# Side chains at the interface of a minibinder and a UPF0342 protein

The target is the UPF0342 protein HMPREF9703_00954, or possibly one domain of it. Its binding site is largely helical, with hydrophobic side chains set among many glutamines.

Target sequence: MSVNIYDAANQLERDLRKTDQYKKLEEAFETLQKDDEAKALFDQFRLTQQTLQQKQMTGQEIGEDEAKQAQELSQKVGNNDVLSELIQAEQELGQMIEEINQIALKPIQELYQANQPKQPDLSVVPDEAENSEDN

Starting binder, 67 residues: SILRYELRRRYLFLSFMLQGVDGMVEKAKDDEGKVEKYEKLKKAIKERMEKVEERMKIVEKIEEALQ

Structure prediction before any mutation:
């Protein structure tokens, strides 16, 4: 009987919800919803992030004052205890998700590594450069 | 492309998180244990940003090849 990979994926979703990292982020969001000052600051941070993202995607210029105001807002977010806890929780879960992604991609990366054309002797490429097998 | 824009969105989000951690370090500057913890957090976020940047380069090369 062949493997049903989506059974494993569904089990991963269930297990993720049980991790300390997920629970920490969930609790951080619950705390945020009870703190009107932190929530207002978070909302302002998210709106500013969305505006700058839209400008980046449409090629619009970000003004020097606008960039400075965004930086100052980000520092206010970090100085807020509720939001700094949210940052820490997001990083812990995000790091775990990235590690899981690397595990899932490993067999595909190995296949491309094994089938990579041999580079000529004249090629000088740093590890982070545009390598045909980089993922 | 949609994938490249999503990667750029993630990169900018991580950049904002990194700036937020600068504030956490500033607030904790007299607590060496917290400063060390937050410096490790900065390094971890920078590593995630590097991986997103690597993925953006790969997507760009694939898109150029499909023209």
């Amino acid at each position: 009987m062949s493997v049903n990979i989506y059974d494993a994926a569904n089990q991963l979703e269930r297990d993720l919800r049980k991790t300390d990292q997920y629970k920490k982020l969930e609790e951080a969001f619950e705390t945020l919803q009870k703190d009107d000052e932190a929530k207002a600051l978070f909302d302002q941070f998210r709106l500013t992030q969305q505006t700058l993202q839209q400008k980046q995607m449409t090629g619009q210029e970000i003004g020097e004052d606008e960039a400075k105001q965004a930086q100052e807002l980000s520092q206010k977010v970090g100085n807020n205890d509720v939001l700094s806890e949210l940052i820490q929780a997001e990083q812990e879960l995000g790091q775990m998700i990235e590690e899981i992604n690397q595990i899932a991609l490993k067999p595909i990366q190995e296949l491309y590594q094994a089938n990579q054309p041999k580079q000529p002797d004249l090629s000088v490429v740093p590890d982070e450069a545009e390598n045909s097998e980089d993922n | 492309s949609i994938l490249r824009y999503e990667l750029r969105r993630r990169y900018l989000f991580l950049s904002f998180m990194l700036q937020g951690v600068d504030g956490m370090v500033e607030k904790a500057k007299d607590d060496e244990g917290k400063v060390e913890k937050y410096e490790k957090l900065k390094k971890a976020i920078k590593e995630r940003m590097e991986k997103v940047e690597e993925r953006m380069k790969i997507v760009e090369k694939i898109e150029e090849a499909l023209q």

All structures here are computed, and every verdict on binding comes from a prediction about the interface, not from a measurement.

The binder's first helix runs from target M57, past F45, to N79 and D81, while its second helix lies near target Q88 and Q91. In each round, a script swaps binder residues in the parent sequence, the best design so far.

## The middle of the first helix and its surroundings

What do R8K and G20A do? Binder R8 grazes target Q56, and G20 lies lightly against target S74, V77, G78 and I87's part of the surface, though short of V77 itself.

Result: The pair is predicted to improve binding, and both swaps are kept. K8 behaves much as arginine did, while A20 now just reaches target V77. Its methyl group may fill a small gap, though neither swap is tested alone.

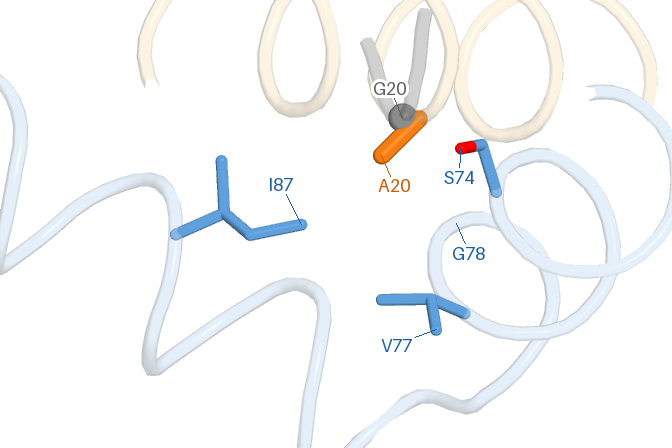
G20A beside target S74, V77, G78 and I87, with the old side chain gray, the new one orange and target residues blue. Each close-up shows one of several predicted models, with close polar atoms joined by dashes; the text goes by what most predictions agree on, which may be fewer bonds.

How do L12F, F16M, L41P and R55K fare? L12 rests on target L52 and Q53, F16 on target F45, Q49, L52 and A70, and L41 on target Q91. R55 skims target Q102.

Result: Predicted binding is far weaker, and the binder cannot be placed reliably. Proline is a plausible cause, since it disrupts a helix's backbone hydrogen bonds.

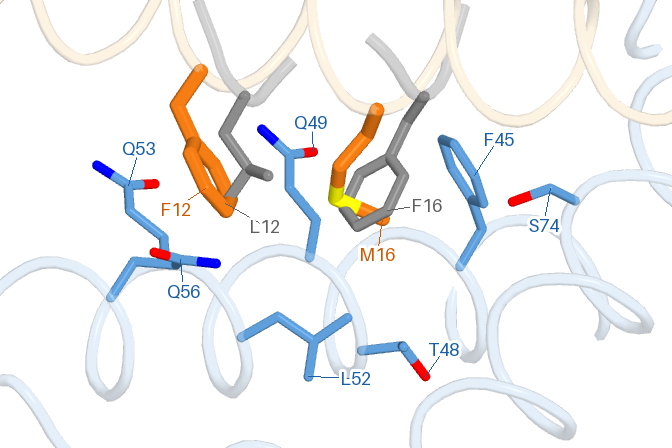
F16M and L12F near target F45, Q49, L52 and Q53.

What follows from L12V, F13Y and K27R? L12 meets target L52 and Q53, and F13 meets target E90. K27 hydrogen-bonds to the target's N79 backbone and forms a salt bridge with its D81.

Result: This is a poorer predicted binder, in a shifted pose. R27 preserves both links and Y13 hydrogen-bonds to target E90, but V12 loses target L52. Valine may be too short here.

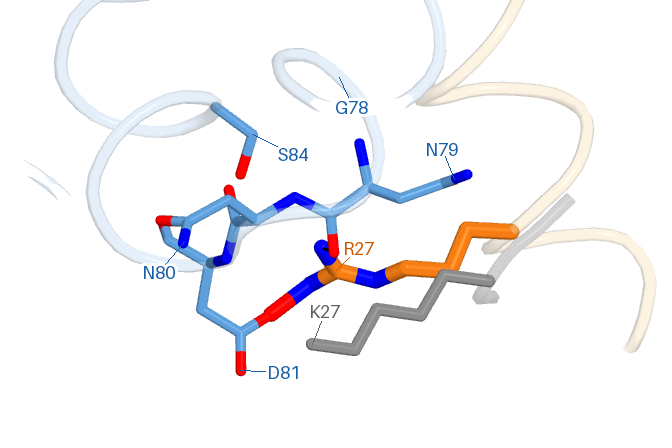
K27R near target N79 and D81.

What about K8A, F13M, F16Y and R48A? K8 brushes target Q56, F13 touches target E90, and F16 covers the patch around target F45. R48 hydrogen-bonds to target Q91 and pairs with target E98.

Result: The swaps are predicted to impair binding severely, leaving no dependable pose. A buried tyrosine hydroxyl or the loss of arginine's polar links could contribute.

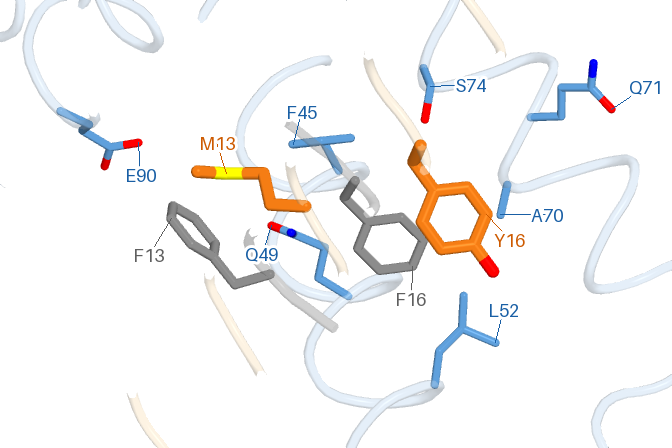
F16Y and F13M beside target F45, Q49, L52 and E90.

How do R9Q, F13Y and L41Q compare with the parent sequence? The old residues lie against target Q53, E90 and Q91, respectively.

Result: Predicted binding is about the same, so the parent stays. Q9 reaches target Q56 and M57, Y13 hydrogen-bonds to target E90 and Q91, and Q41 only grazes target Q88. Gains and losses may cancel.

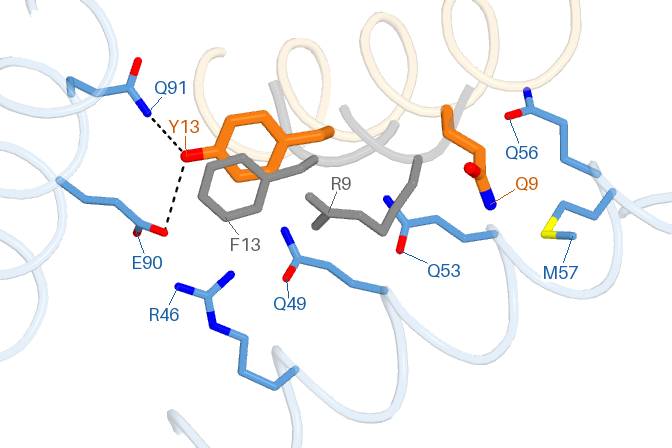
R9Q and F13Y with target Q53, Q56, M57, E90 and Q91.

What happens with F13I and A20L? F13 leans on target E90, and A20 lightly touches target S74, V77, G78 and I87.

Result: Predicted binding weakens. I13 meets target Q53, and L20 presses against target F45, S74, V77 and I87. However, the pose moves, separating binder L12 from target L52 and binder F16 from target F45. Leucine's bulk may displace the helix.

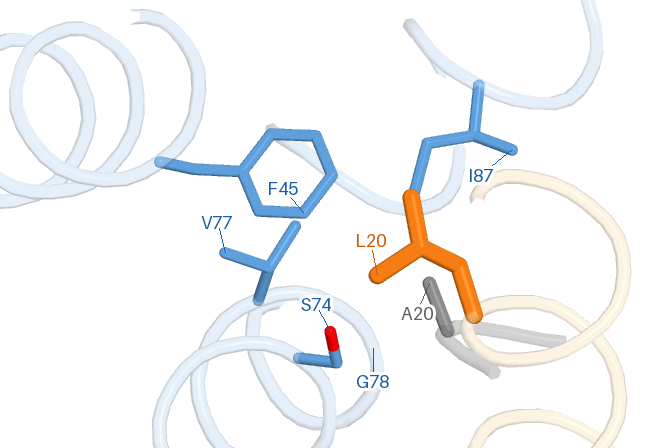
A20L among target F45, S74, V77, G78 and I87.

## Around target Q71 and S74

What comes of R9Y, Q19M, R48H and R55F? R9 touches target Q53, while Q19 touches target Q71 and hydrogen-bonds to target S74. R48 links to target Q91 and E98, and R55 grazes target Q102.

Result: The set is predicted to impair binding. F55 finds target L105, but M19 lacks the hydrogen bond to target S74 and H48 lacks the salt bridge to target E98. Those polar losses may outweigh the added packing.

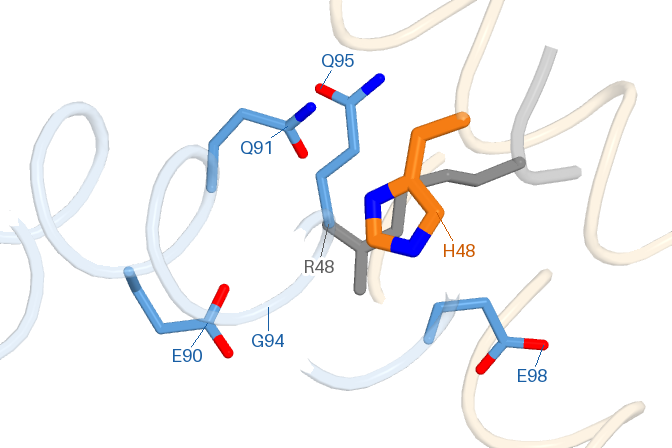
R48H near target Q91, G94, Q95 and E98.

What does Q19W do alone? It replaces the glutamine that contacts target Q71 and S74.

Result: Predicted binding is stronger, and W19 joins the parent sequence. The ring lies across target A70, Q71 and S74, and a shift in pose brings binder M17 onto target F45 and binder Y38 onto target Q88. Broad packing apparently more than repays the lost hydrogen bond.

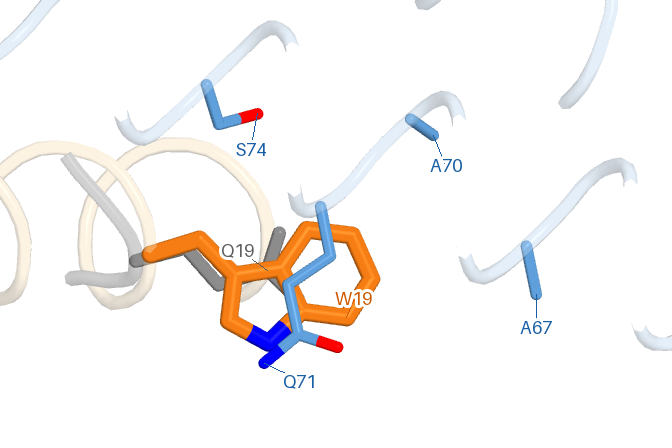
Q19W beside target A67, A70, Q71 and S74.

How does the design respond to R9S and A20Y? R9 now skims target Q53 and Q56, and A20 sits close to target S74, V77, G78 and I87.

Result: It becomes a far poorer predicted binder, with no trustworthy placement. Tyrosine probably needs more room than position 20 offers.

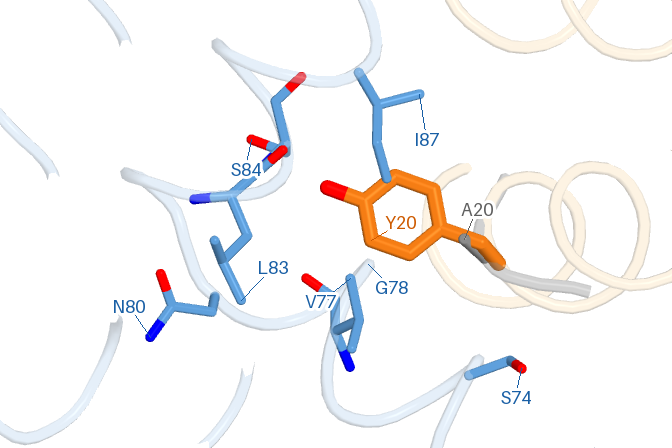
A20Y laid onto the parent's pose, near target S74, V77, G78 and I87.

What is the effect of W19S and R55K? W19 covers target A70, Q71 and S74, whereas R55 has no lasting target contact.

Result: Predicted binding falls sharply. S19 only brushes the target and K55 stays clear of it, so losing the ring is the likelier cause.

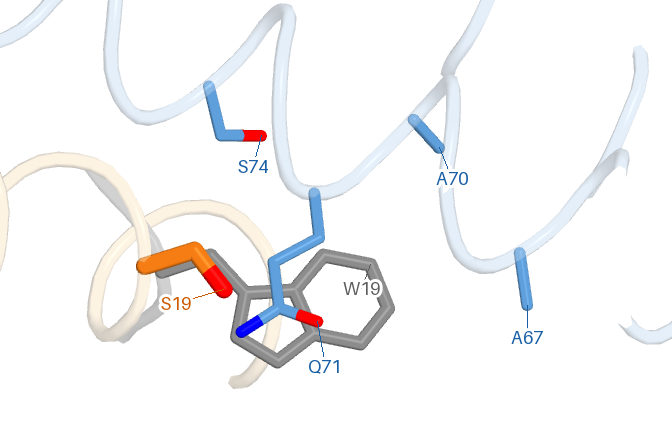
W19S with target A67, A70, Q71 and S74.

And L12F, W19M and R55E? L12 sits on target L52 and Q53, W19 spans target A70, Q71 and S74, and R55 has no steady partner.

Result: Predicted binding hardly changes, and the parent is retained. In a shifted pose, M19 holds only target Q71, while F12 spreads over target Q49, L52, Q53 and Q56. Extra packing at one position may offset the loss at the other.

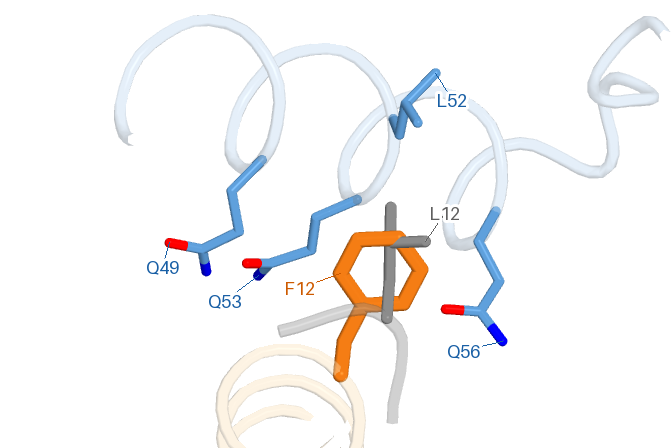
L12F against target Q49, L52, Q53 and Q56.

What does A20Y do by itself? The alanine makes light contact with target S74, V77, G78 and I87.

Result: This single swap is predicted to impair binding greatly, and no reliable pose emerges. Tyrosine thus does the damage even without R9S, which supports the idea of a tight space.

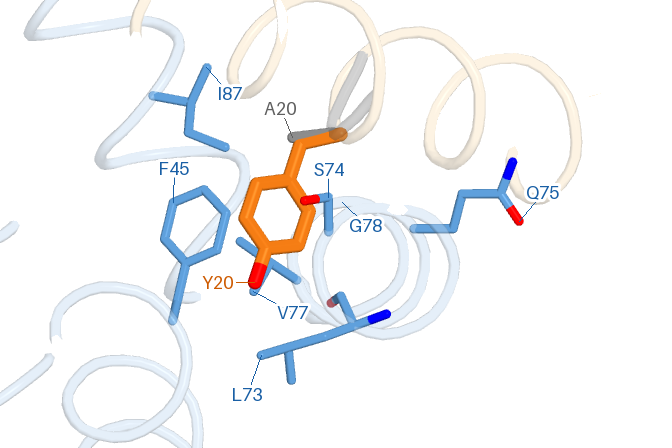
A20Y overlaid on the parent's pose, with target F45, S74, V77, G78 and I87.

## The stretch from target F45 to M57

Where do Y5N, F16M, L18A and Y38F lead? Y5 grazes target M57, and F16 contacts target F45, T48, Q49, L52 and A70. L18 has no stable target contact, and Y38 rests on target Q88.

Result: The variant is a better predicted binder, and all four swaps carry forward. N5 settles against target M57, M16 keeps target F45, T48 and Q49, and F38 skims target S84 and Q88. These contacts do not clearly explain the gain, but they show that methionine can fit at position 16.

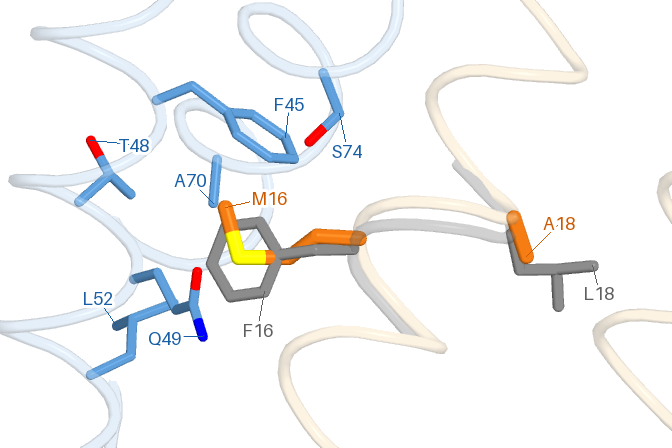
F16M and L18A, with target F45, T48, Q49 and L52.

What do N5E, K8E, L12F and M16F change? N5 touches target M57 and K8 brushes target Q56. L12 meets target Q49, L52 and Q53, and M16 meets target F45, T48 and Q49.

Result: Predicted binding is weaker, although F16 regains target L52 and A70 and F12 reaches target Q56. The added glutamates may suit this acidic target poorly, but the contacts leave the cause open.

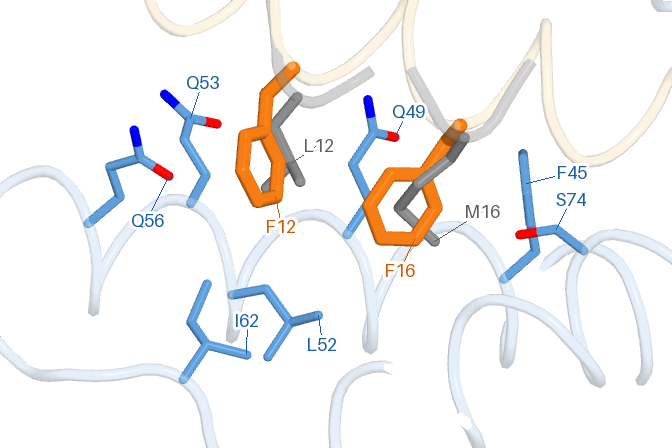
M16F and L12F near target F45, Q49, L52, Q53 and Q56.

How does F13E fare on its own? The phenylalanine lies against target Q49 and E90.

Result: Predicted binding is essentially unchanged, and the swap is not adopted in this round. E13 keeps target Q49, and as the pose adjusts, binder R9 gains a backbone hydrogen bond with target Q53. The ring seems dispensable.

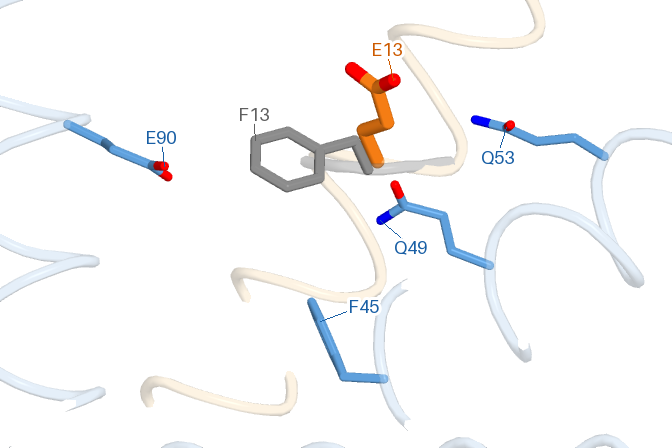
F13E beside target F45, Q49, Q53 and E90.

What if F13E comes with L12I and M17L? F13 touches target Q49 and E90, L12 touches target Q49, L52 and Q53, and M17 touches target I87, E90 and Q91.

Result: Together they are predicted to improve binding, and all three are kept. The pose shifts, placing I12 on target L52, Q53 and Q56, E13 on target Q49, and L17 on target I87. Binder K8 closes on target Q56, while binder R48 loses its salt bridge. Since F13E alone changes little, the gain probably involves one or both hydrophobic swaps.

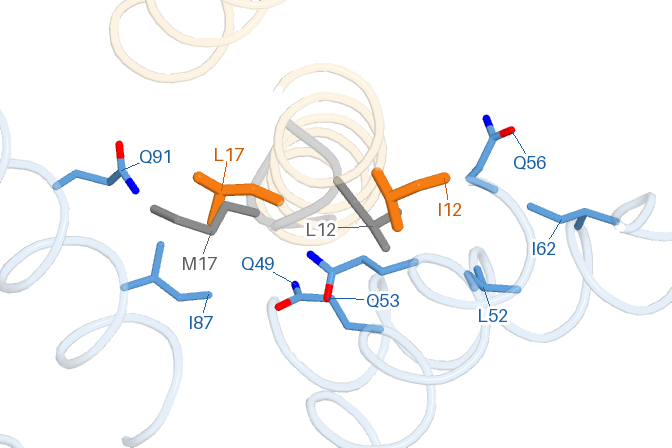
L12I and M17L with target L52, Q53, Q56 and I87.

## The whole interface

That round gives the best design, a far better predicted binder than the start, with a confidently modelled interface. It carries Y5N, R8K, L12I, F13E, F16M, M17L, L18A, Q19W, G20A and Y38F.

Final binder: SILRNELKRRYIELSMLAWAVDGMVEKAKDDEGKVEKFEKLKKAIKERMEKVEERMKIVEKIEEALQ

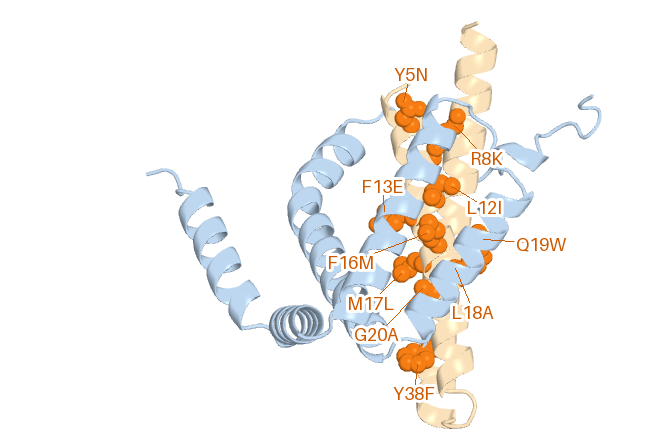
The final complex, with the target pale blue, the binder pale orange and side chains that differ from the start as orange spheres.

The predictions favor an interface carried mainly by the binder's first helix. The clearest preferences are a broad tryptophan at position 19, across target A70, Q71 and S74, and a small residue such as alanine at 20. With less certainty, they favor hydrophobic side chains at 12, 16 and 17, facing target L52, F45 and I87, respectively. Position 13 need not be aromatic.

Binder M24 against target I87 and Q88, and binder K27 linked to target N79 and D81, extend the modelled interface, though neither is tested alone. The predictions disfavor bulk at 20 and, judging from combined swaps, a small polar residue at 19 or a proline within the second helix.